Interviewer: The target is a DUF1254 domain-containing protein from Streptomonospora: MRLPPDHIIAALPSDVAIRVIDLNAVNPAYYVWPSMEDGEFGGSYYATLDPAKMPEGKDWAPTLASPHPGQMERLLESPPDRVEVSAWRTPMSR

The starting nanobody, numbered sequentially like the target, is: QVQLVETGGGLVQAGGSLRLSCAASGNTSNIYLMGWFRQAPGKQRELVAAITDGGLPVYADSVKGRFTISRDNTKGSVYLQMNSLKPEDTAVYYCAALAVISIGRHYRYWGRGTQVTVSS

Predicted starting complex, target first:
């Protein structure tokens, strides 16, 4: 299991540190890391996809983000698909 | 399944020391985190210390510098050395293990707990 560097984990509140470790155990295709501001926890959780570990036939979002660790856990359990930004600008026309 | 058995609790005077042991048995290969939680009467269960399968320790602020967690992965055992004990450390101490079986399937196992009482 990949984890943030030891100095990052050591700088977190203990409940946040444990939650980052827990979140990294949810989905091996994602690396979970905390936002940091001036050496302290910044209030958000990020997950970065390792495409080499993604199951065949999946096209998961390359980045997940949430300030809520419970929401991050749900995203890791059922990751959304990759979505092109241009797709959000075009209304459905059929 | 994983079974956890705590030993080493007891009564000790303030400033004293205790060493807690937790033996894990069963299917321990999927355990990624082991540690200790404590619960005082009328309070919520709180983290004391935890250690990853890679040896990274995490401590609650209230115990940093006084408590040391260690592990023996070959035996599936975790130890908590508690020094400079204070009356506010009085609680039932629970061993815990977190295991992952598959994506989104985590199990948390608990021991029965061991009483630690620190008298002034």
């Amino acid at each position: 299991m990949r984890l943030p560097p030891d100095h990052i984990i050591a700088a977190l509140p203990s409940d946040v540190a444990i939650r980052v470790i827990d979140l990294n155990a949810v989905n091996p295709a994602y690396y979970v890391w905390p936002s940091m501001e001036d050496g302290e926890f910044g209030g958000s959780y990020y997950a970065t996809l390792d495409p080499a570990k993604m199951p065949e036939g999946k096209d998961w979002a390359p980045t997940l983000a949430s300030p809520h660790p419970g929401q991050m856990e749900r995203l890791l359990e059922s990751p959304p698909d990759r979505v092109e930004v241009s797709a959000w600008r075009t209304p459905m026309s059929r | 399944q994983v079974q956890l058995v705590e030993t080493g609790g007891g009564l000790v005077q303030a400033g004293g020391s205790l060493r807690l042991s937790c033996a894990a048995s069963g299917n321990t290969s999927n355990i990624y985190l082991m540690g200790w939680f404590r619960q005082a009467p009328g309070k919520q269960r709180e983290l004391v210390a935890a250690i990853t399968d890679g040896g990274l320790p995490v401590y609650a602020d209230s115990v940093k510098g006084r408590f040391t967690i260690s592990r023996d992965n070959t035996k599936g055992s975790v130890y908590l050395q508690m020094n400079s004990l204070k009356p506010e450390d009085t609680a039932v101490y629970y061993c815990a293990a977190l295991a992952v079986i598959s994506i989104g399937r985590h199990y948390r196992y608990w021991g029965r707990g061991t009483q630690v009482t620190v008298s002034s």

Designer: Every structure and binding effect we discuss is computed, not measured.

Interviewer: The first round pairs S102G with H106A in the binder's CDR3. What do the old residues touch?

Designer: That is unclear, because the starting design has no reliable placement on the target. With both swaps, computed binding goes down. The variant cannot be placed reliably either, so contacts offer no explanation, and the starting design remains the baseline.

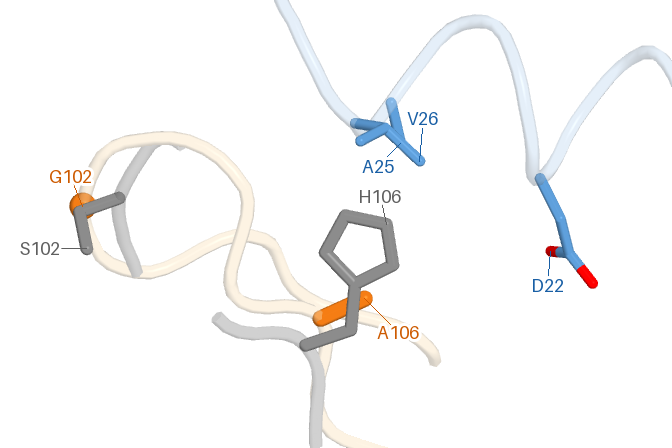
S102G and H106A are shown near target D22, A25 and V26, with old side chains gray, new ones orange and target residues blue. In every panel, a dashed line is a polar contact in that particular model; the text follows the consensus of the predictions, so the two can differ.

Interviewer: What about L98N, also in CDR3?

Designer: The leucine has no dependable contacts to describe. This swap is strongly favored by the calculation and becomes the baseline. The binder now adopts a well-defined pose, with N98 hydrogen bonding to target D22. An amide can donate a hydrogen bond to a carboxylate, which leucine cannot, and that probably helps anchor the complex.

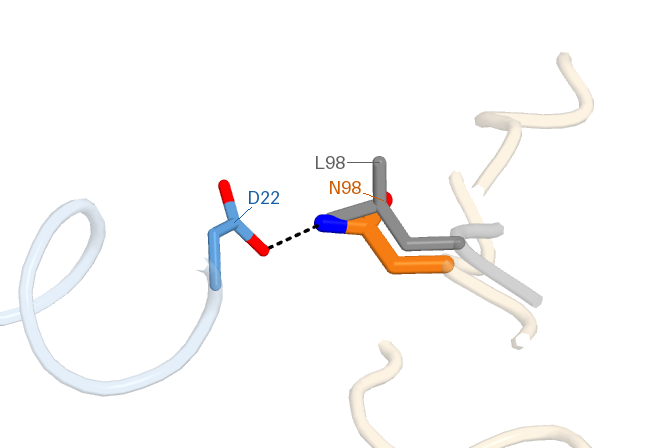
L98N is shown with target D22.

Interviewer: Does R105S, further along that loop, make a difference?

Designer: R105 has no persistent contact with the target, and the swap is predicted to be tolerated, with essentially no change. Serine finds no partner either, so the long, charged side chain seems to contribute little here. The baseline keeps arginine.

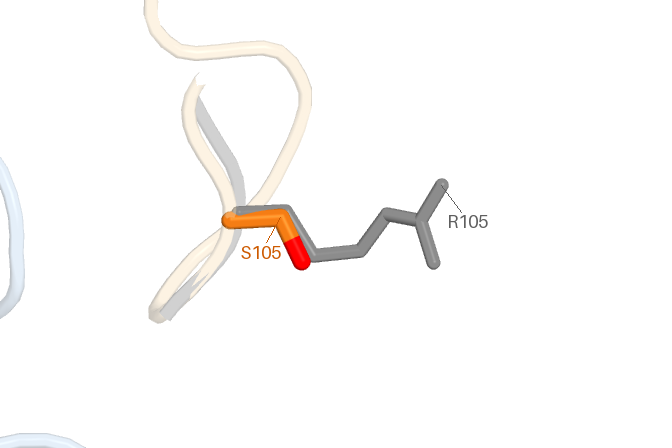
R105S is shown, with no target residue near enough to draw.

Interviewer: How does Y32W fare in CDR1?

Designer: Y32 nestles against target M1, I21, D22 and A25, and hydrogen bonds to D22. Computed binding drops sharply with tryptophan, so tyrosine stays. W32 still reaches M1 and A25 but loses I21 and D22. The larger ring system probably fits poorly, and it lacks tyrosine's hydroxyl.

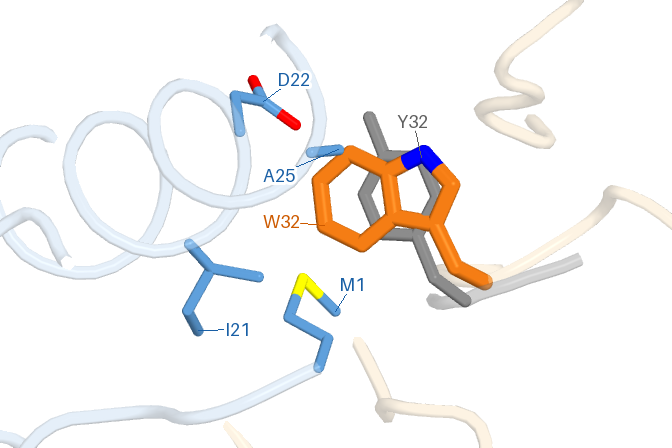
Y32W is shown with target M1, I21, D22 and A25.

Interviewer: And next door, L33H?

Designer: L33 lies against I18 and I21 on a target helix. The variant is expected to be a much weaker binder and is dropped. It has no trustworthy pose, but a polar imidazole is plausibly a poor partner for two oily isoleucines.

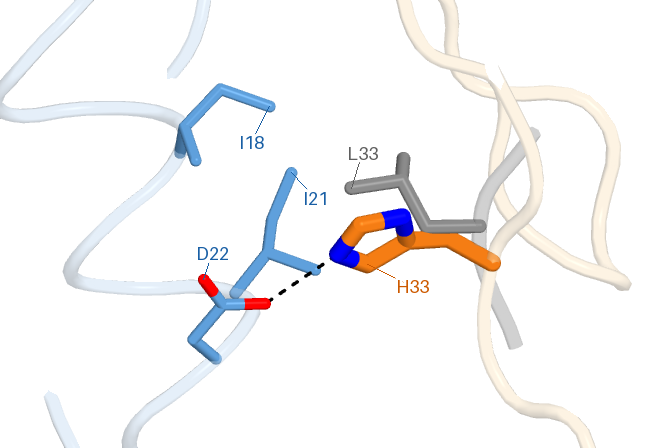
L33H is shown with target I18, I21 and D22.

Interviewer: Back in CDR3, what happens with I103T?

Designer: I103 rests on P28 in a target loop. The swap is predicted to be advantageous and joins the baseline. T103 makes no lasting target contact, so the contacts don't explain the gain. Perhaps a smaller, more polar residue suits a position that sees solvent.

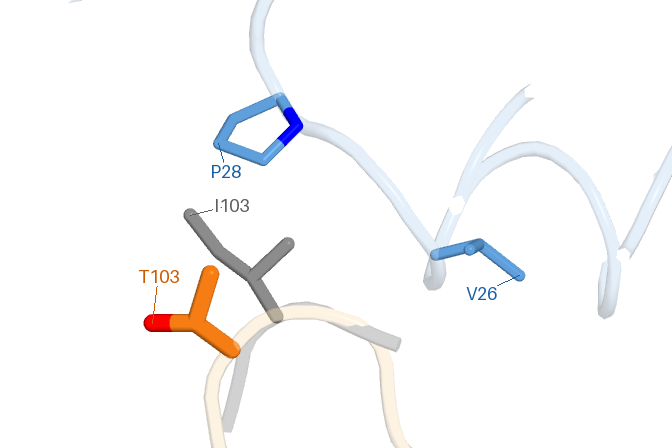
I103T is shown with target V26 and P28.

Interviewer: This round tries G104W. What is the glycine doing?

Designer: Its backbone forms a hydrogen bond with the backbone of target V26. Tryptophan is disfavored by the calculation, and glycine stays. W104 touches target V26, N27 and W60, but the backbone bond is gone. The added surface apparently doesn't compensate for fitting this ring into the loop.

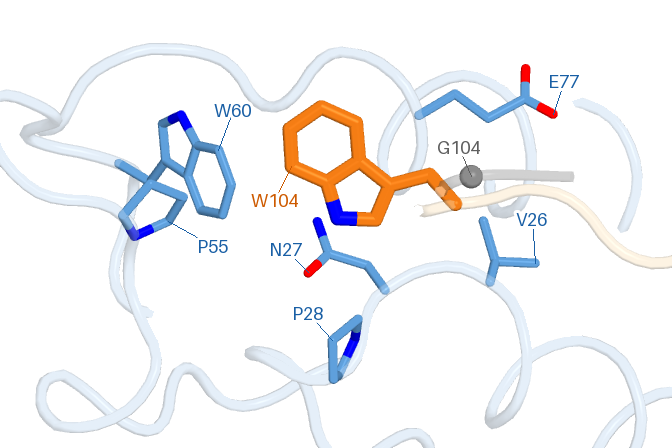
G104W is shown with target V26, N27, P28, P55, W60 and E77.

Interviewer: What do L56M and V58G do together in CDR2?

Designer: L56 meets target D6 and I9, while V58 covers S14, A17 and I18. The pair is predicted to be severely damaging and is discarded. The pose becomes uncertain. Glycine removes a side chain from the helical surface, and methionine is floppier than leucine, so either could be responsible.

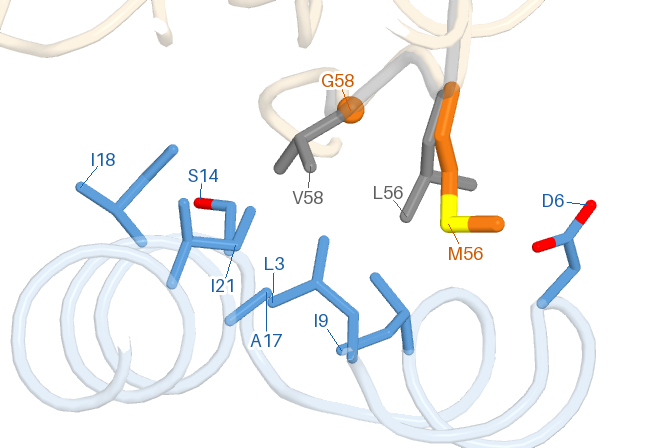
L56M and V58G are overlaid on the earlier pose, near target residues including D6, I9, S14, A17 and I18.

Interviewer: Now Y32R. How does a positive charge do beside the target's D22?

Designer: It replaces the ring that contacts target M1, I21 and A25 and bonds to D22. Computed binding falls steeply, so the baseline stands. No clear pose emerges. Arginine could in principle pair with aspartate, but it probably cannot reproduce tyrosine's fit against the nonpolar neighbors.

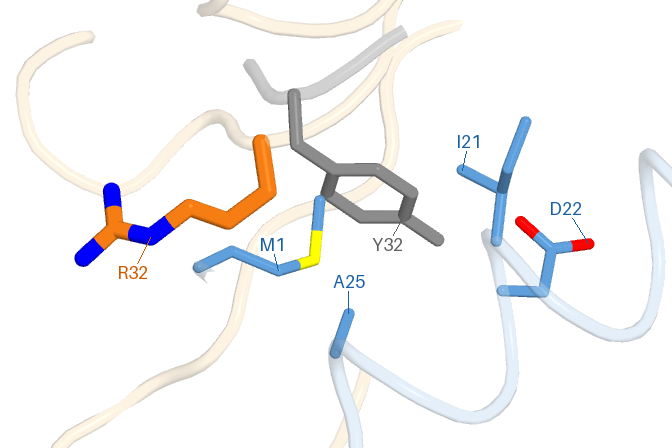
Y32R is shown with target M1, I21, D22 and A25.

Interviewer: What about G104Y combined with H106I?

Designer: G104 has its backbone bond to target V26, and H106 leans on D22 while hydrogen bonding to E73. Computed binding goes up, and both swaps enter the baseline. Y104 spreads across target V26, N27, P28, W60 and E77, and I106 contacts D22, A25 and V26. Broader packing may outweigh the two lost hydrogen bonds. Neither swap appears alone, so they share the credit, and the earlier tryptophan warns that bulk at 104 is not sufficient.

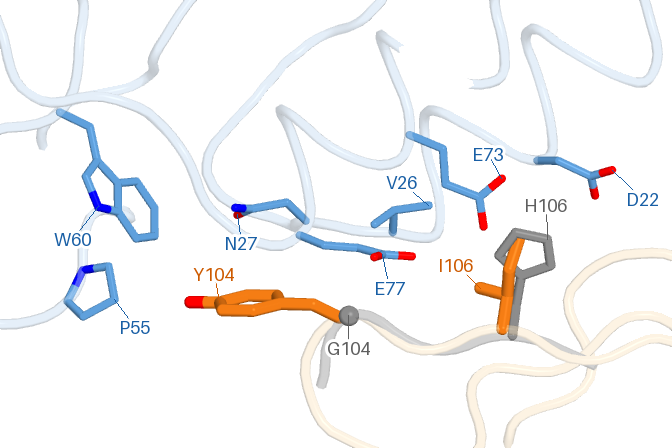
G104Y and H106I are shown with target residues including D22, V26, N27, W60, E73 and E77.

Interviewer: On that baseline, how does Y32L do?

Designer: Y32 still bonds to target D22 amid M1, I21 and A25. Leucine is heavily disfavored by the calculation and is not kept. The binder loses its defined placement. Hydrophobicity alone seems insufficient, since leucine offers neither the flat ring nor the hydroxyl.

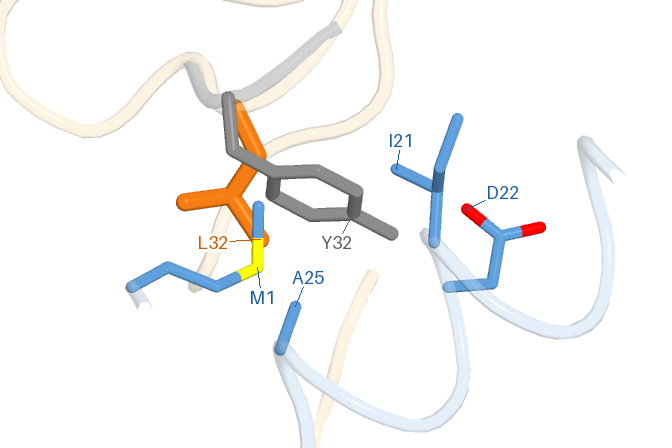
Y32L is overlaid on the earlier pose, with target M1, I21, D22 and A25.

Interviewer: Y32R comes up again, now with the remodeled CDR3. What is the result?

Designer: The tyrosine has the same four target partners as before, and this variant is also expected to bind far more weakly. Again its pose is unresolved, suggesting that the new CDR3 contacts cannot stand in for Y32. The baseline is unchanged.

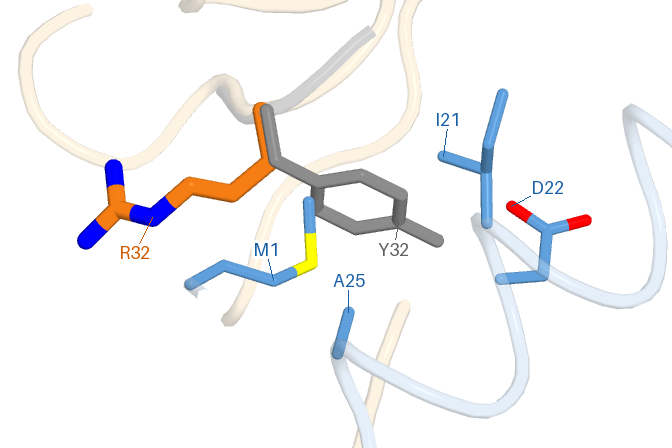
Y32R is overlaid on the earlier pose, with target M1, I21, D22 and A25.

Interviewer: The next round combines V58T and R105V. What do they replace?

Designer: V58 sits against target S14, A17 and I18, and R105 now just grazes E77. Computed binding plunges, and neither swap is retained. There is no convincing pose. Threonine resembles valine in shape but brings a hydroxyl to a largely nonpolar patch. Since serine at 105 is tolerated on an earlier baseline, I suspect position 58, though this pair cannot prove it.

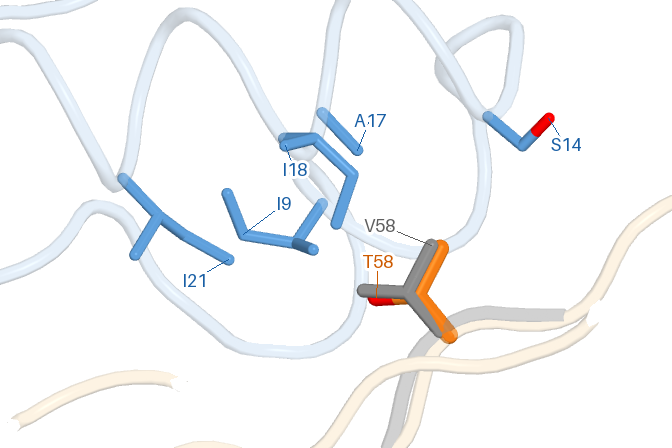
V58T is overlaid on the earlier pose, with target I9, S14, A17, I18 and I21.

Interviewer: And Y59F, at the edge of CDR2?

Designer: Y59 only brushes target S14. The calculation neither favors nor disfavors phenylalanine, and the baseline keeps tyrosine. F59 makes the same glancing contact, so the hydroxyl appears dispensable at this peripheral position.

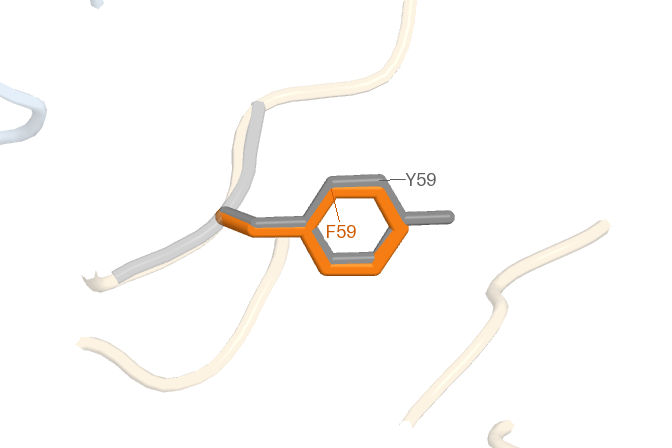
Y59F is shown, with no target residue close enough to include.

Interviewer: What does an acidic residue do, with Y32E?

Designer: It displaces the tyrosine from target M1, I21, D22 and A25. The swap is predicted to be highly damaging and is set aside. The complex has no dependable geometry. Glutamate gives up the ring and would put a negative charge beside D22, probably adding repulsion to lost packing.

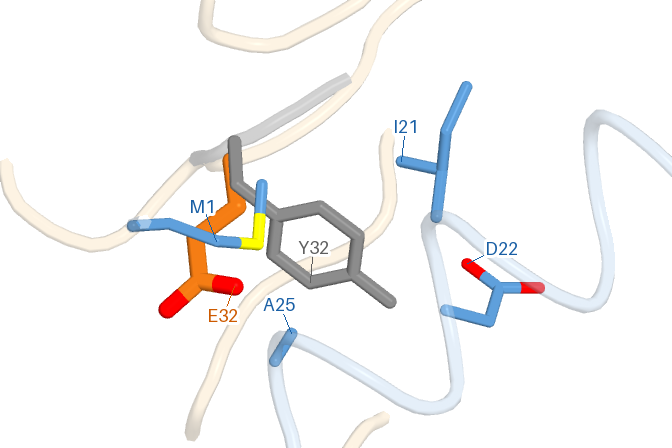
Y32E is overlaid on the earlier pose, with target M1, I21, D22 and A25.

Interviewer: How about T52G in CDR2 together with Y104I?

Designer: T52 touches target I21, and Y104 spans V26, N27, P28, W60 and E77. A much weaker binder is expected, so both old residues stay. G52 has no consistent contact, and I104 retains only E77. Packing shrinks at two separate sites, which likely explains the decline, but their shares cannot be separated.

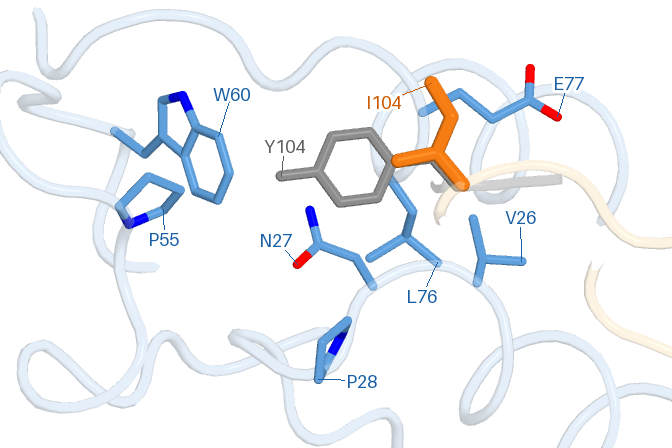
Y104I is shown with target residues including V26, N27, P28, W60 and E77.

Interviewer: N98L restores the original leucine. What follows?

Designer: N98 supplies a hydrogen bond to target D22. Without it, computed binding goes down dramatically, so asparagine remains. The pose turns ambiguous, as it is in the starting design. Even with the other CDR3 swaps in place, the interface seems to depend on this polar residue.

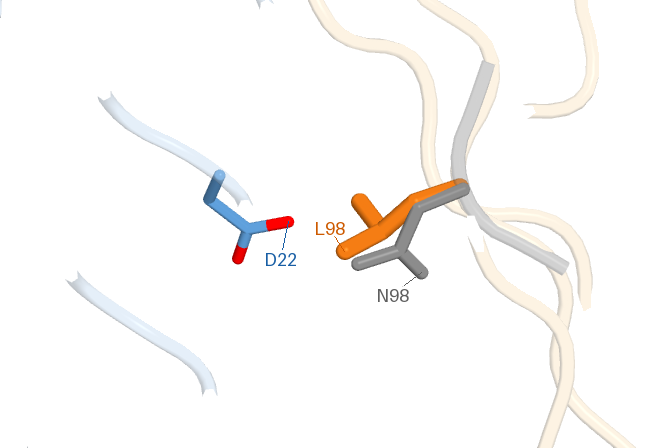
N98L is overlaid on the earlier pose, with target D22.

Interviewer: What does R108G do in CDR3?

Designer: R108 forms a salt bridge with target D22. Glycine is disfavored by the calculation and is not adopted. G108 has no stable target contact, so the missing charge pair is the likely cause. The penalty is smaller than for replacing Y32 or N98.

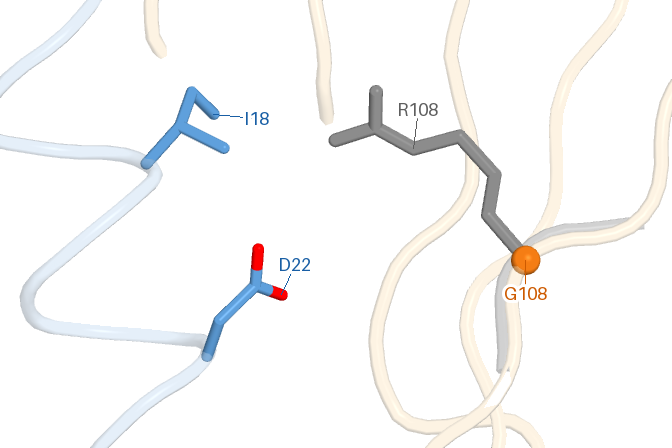
R108G is shown with target I18 and D22.

Interviewer: Which design comes out best overall?

Designer: The one carrying L98N, I103T, G104Y and H106I. It is expected to be a far stronger binder than the start, with a confidently modelled interface: QVQLVETGGGLVQAGGSLRLSCAASGNTSNIYLMGWFRQAPGKQRELVAAITDGGLPVYADSVKGRFTISRDNTKGSVYLQMNSLKPEDTAVYYCAANAVISTYRIYRYWGRGTQVTVSS

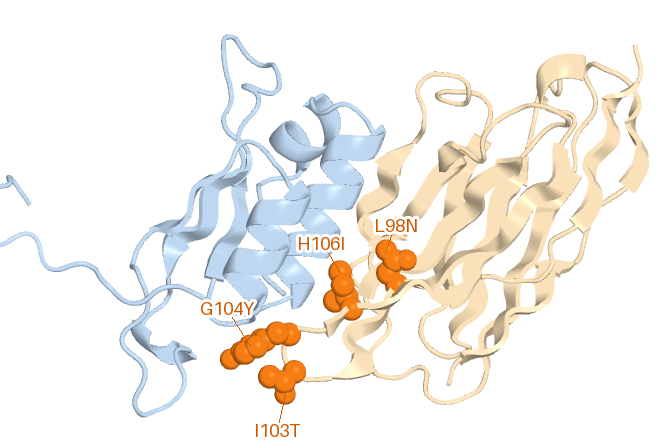
The whole final complex shows the target in pale blue, the binder in pale orange and side chains that differ from the start as orange spheres.

Interviewer: So what does this target want from a binder?

Designer: Above all, the predictions favor surrounding target D22 with complementary partners: hydrogen bonds from binder Y32 and N98, and a salt bridge from R108. Position 32 seems to need tyrosine's combination of ring and hydroxyl, since tryptophan, arginine, leucine and glutamate all lower computed binding sharply.

They also favor compact, mostly nonpolar side chains along the target's helices. Binder L33 covers I18 and I21, V58 covers S14, A17 and I18, and L56 reaches D6 and I9. Binder T52, V100 and framework L47 add packing, though none is tested alone. Around the target's V26 to P28 stretch, the favored combination is binder Y104 with I106, alongside threonine at 103.

The predictions argue against leucine at 98, histidine at 33, tryptophan at 104 and stripping the side chain from 108. Paired swaps also suggest caution about shrinking 52 or making 58 smaller or more polar. Binder positions 59 and 105 look more forgiving, judging by the single swap tried alone at each.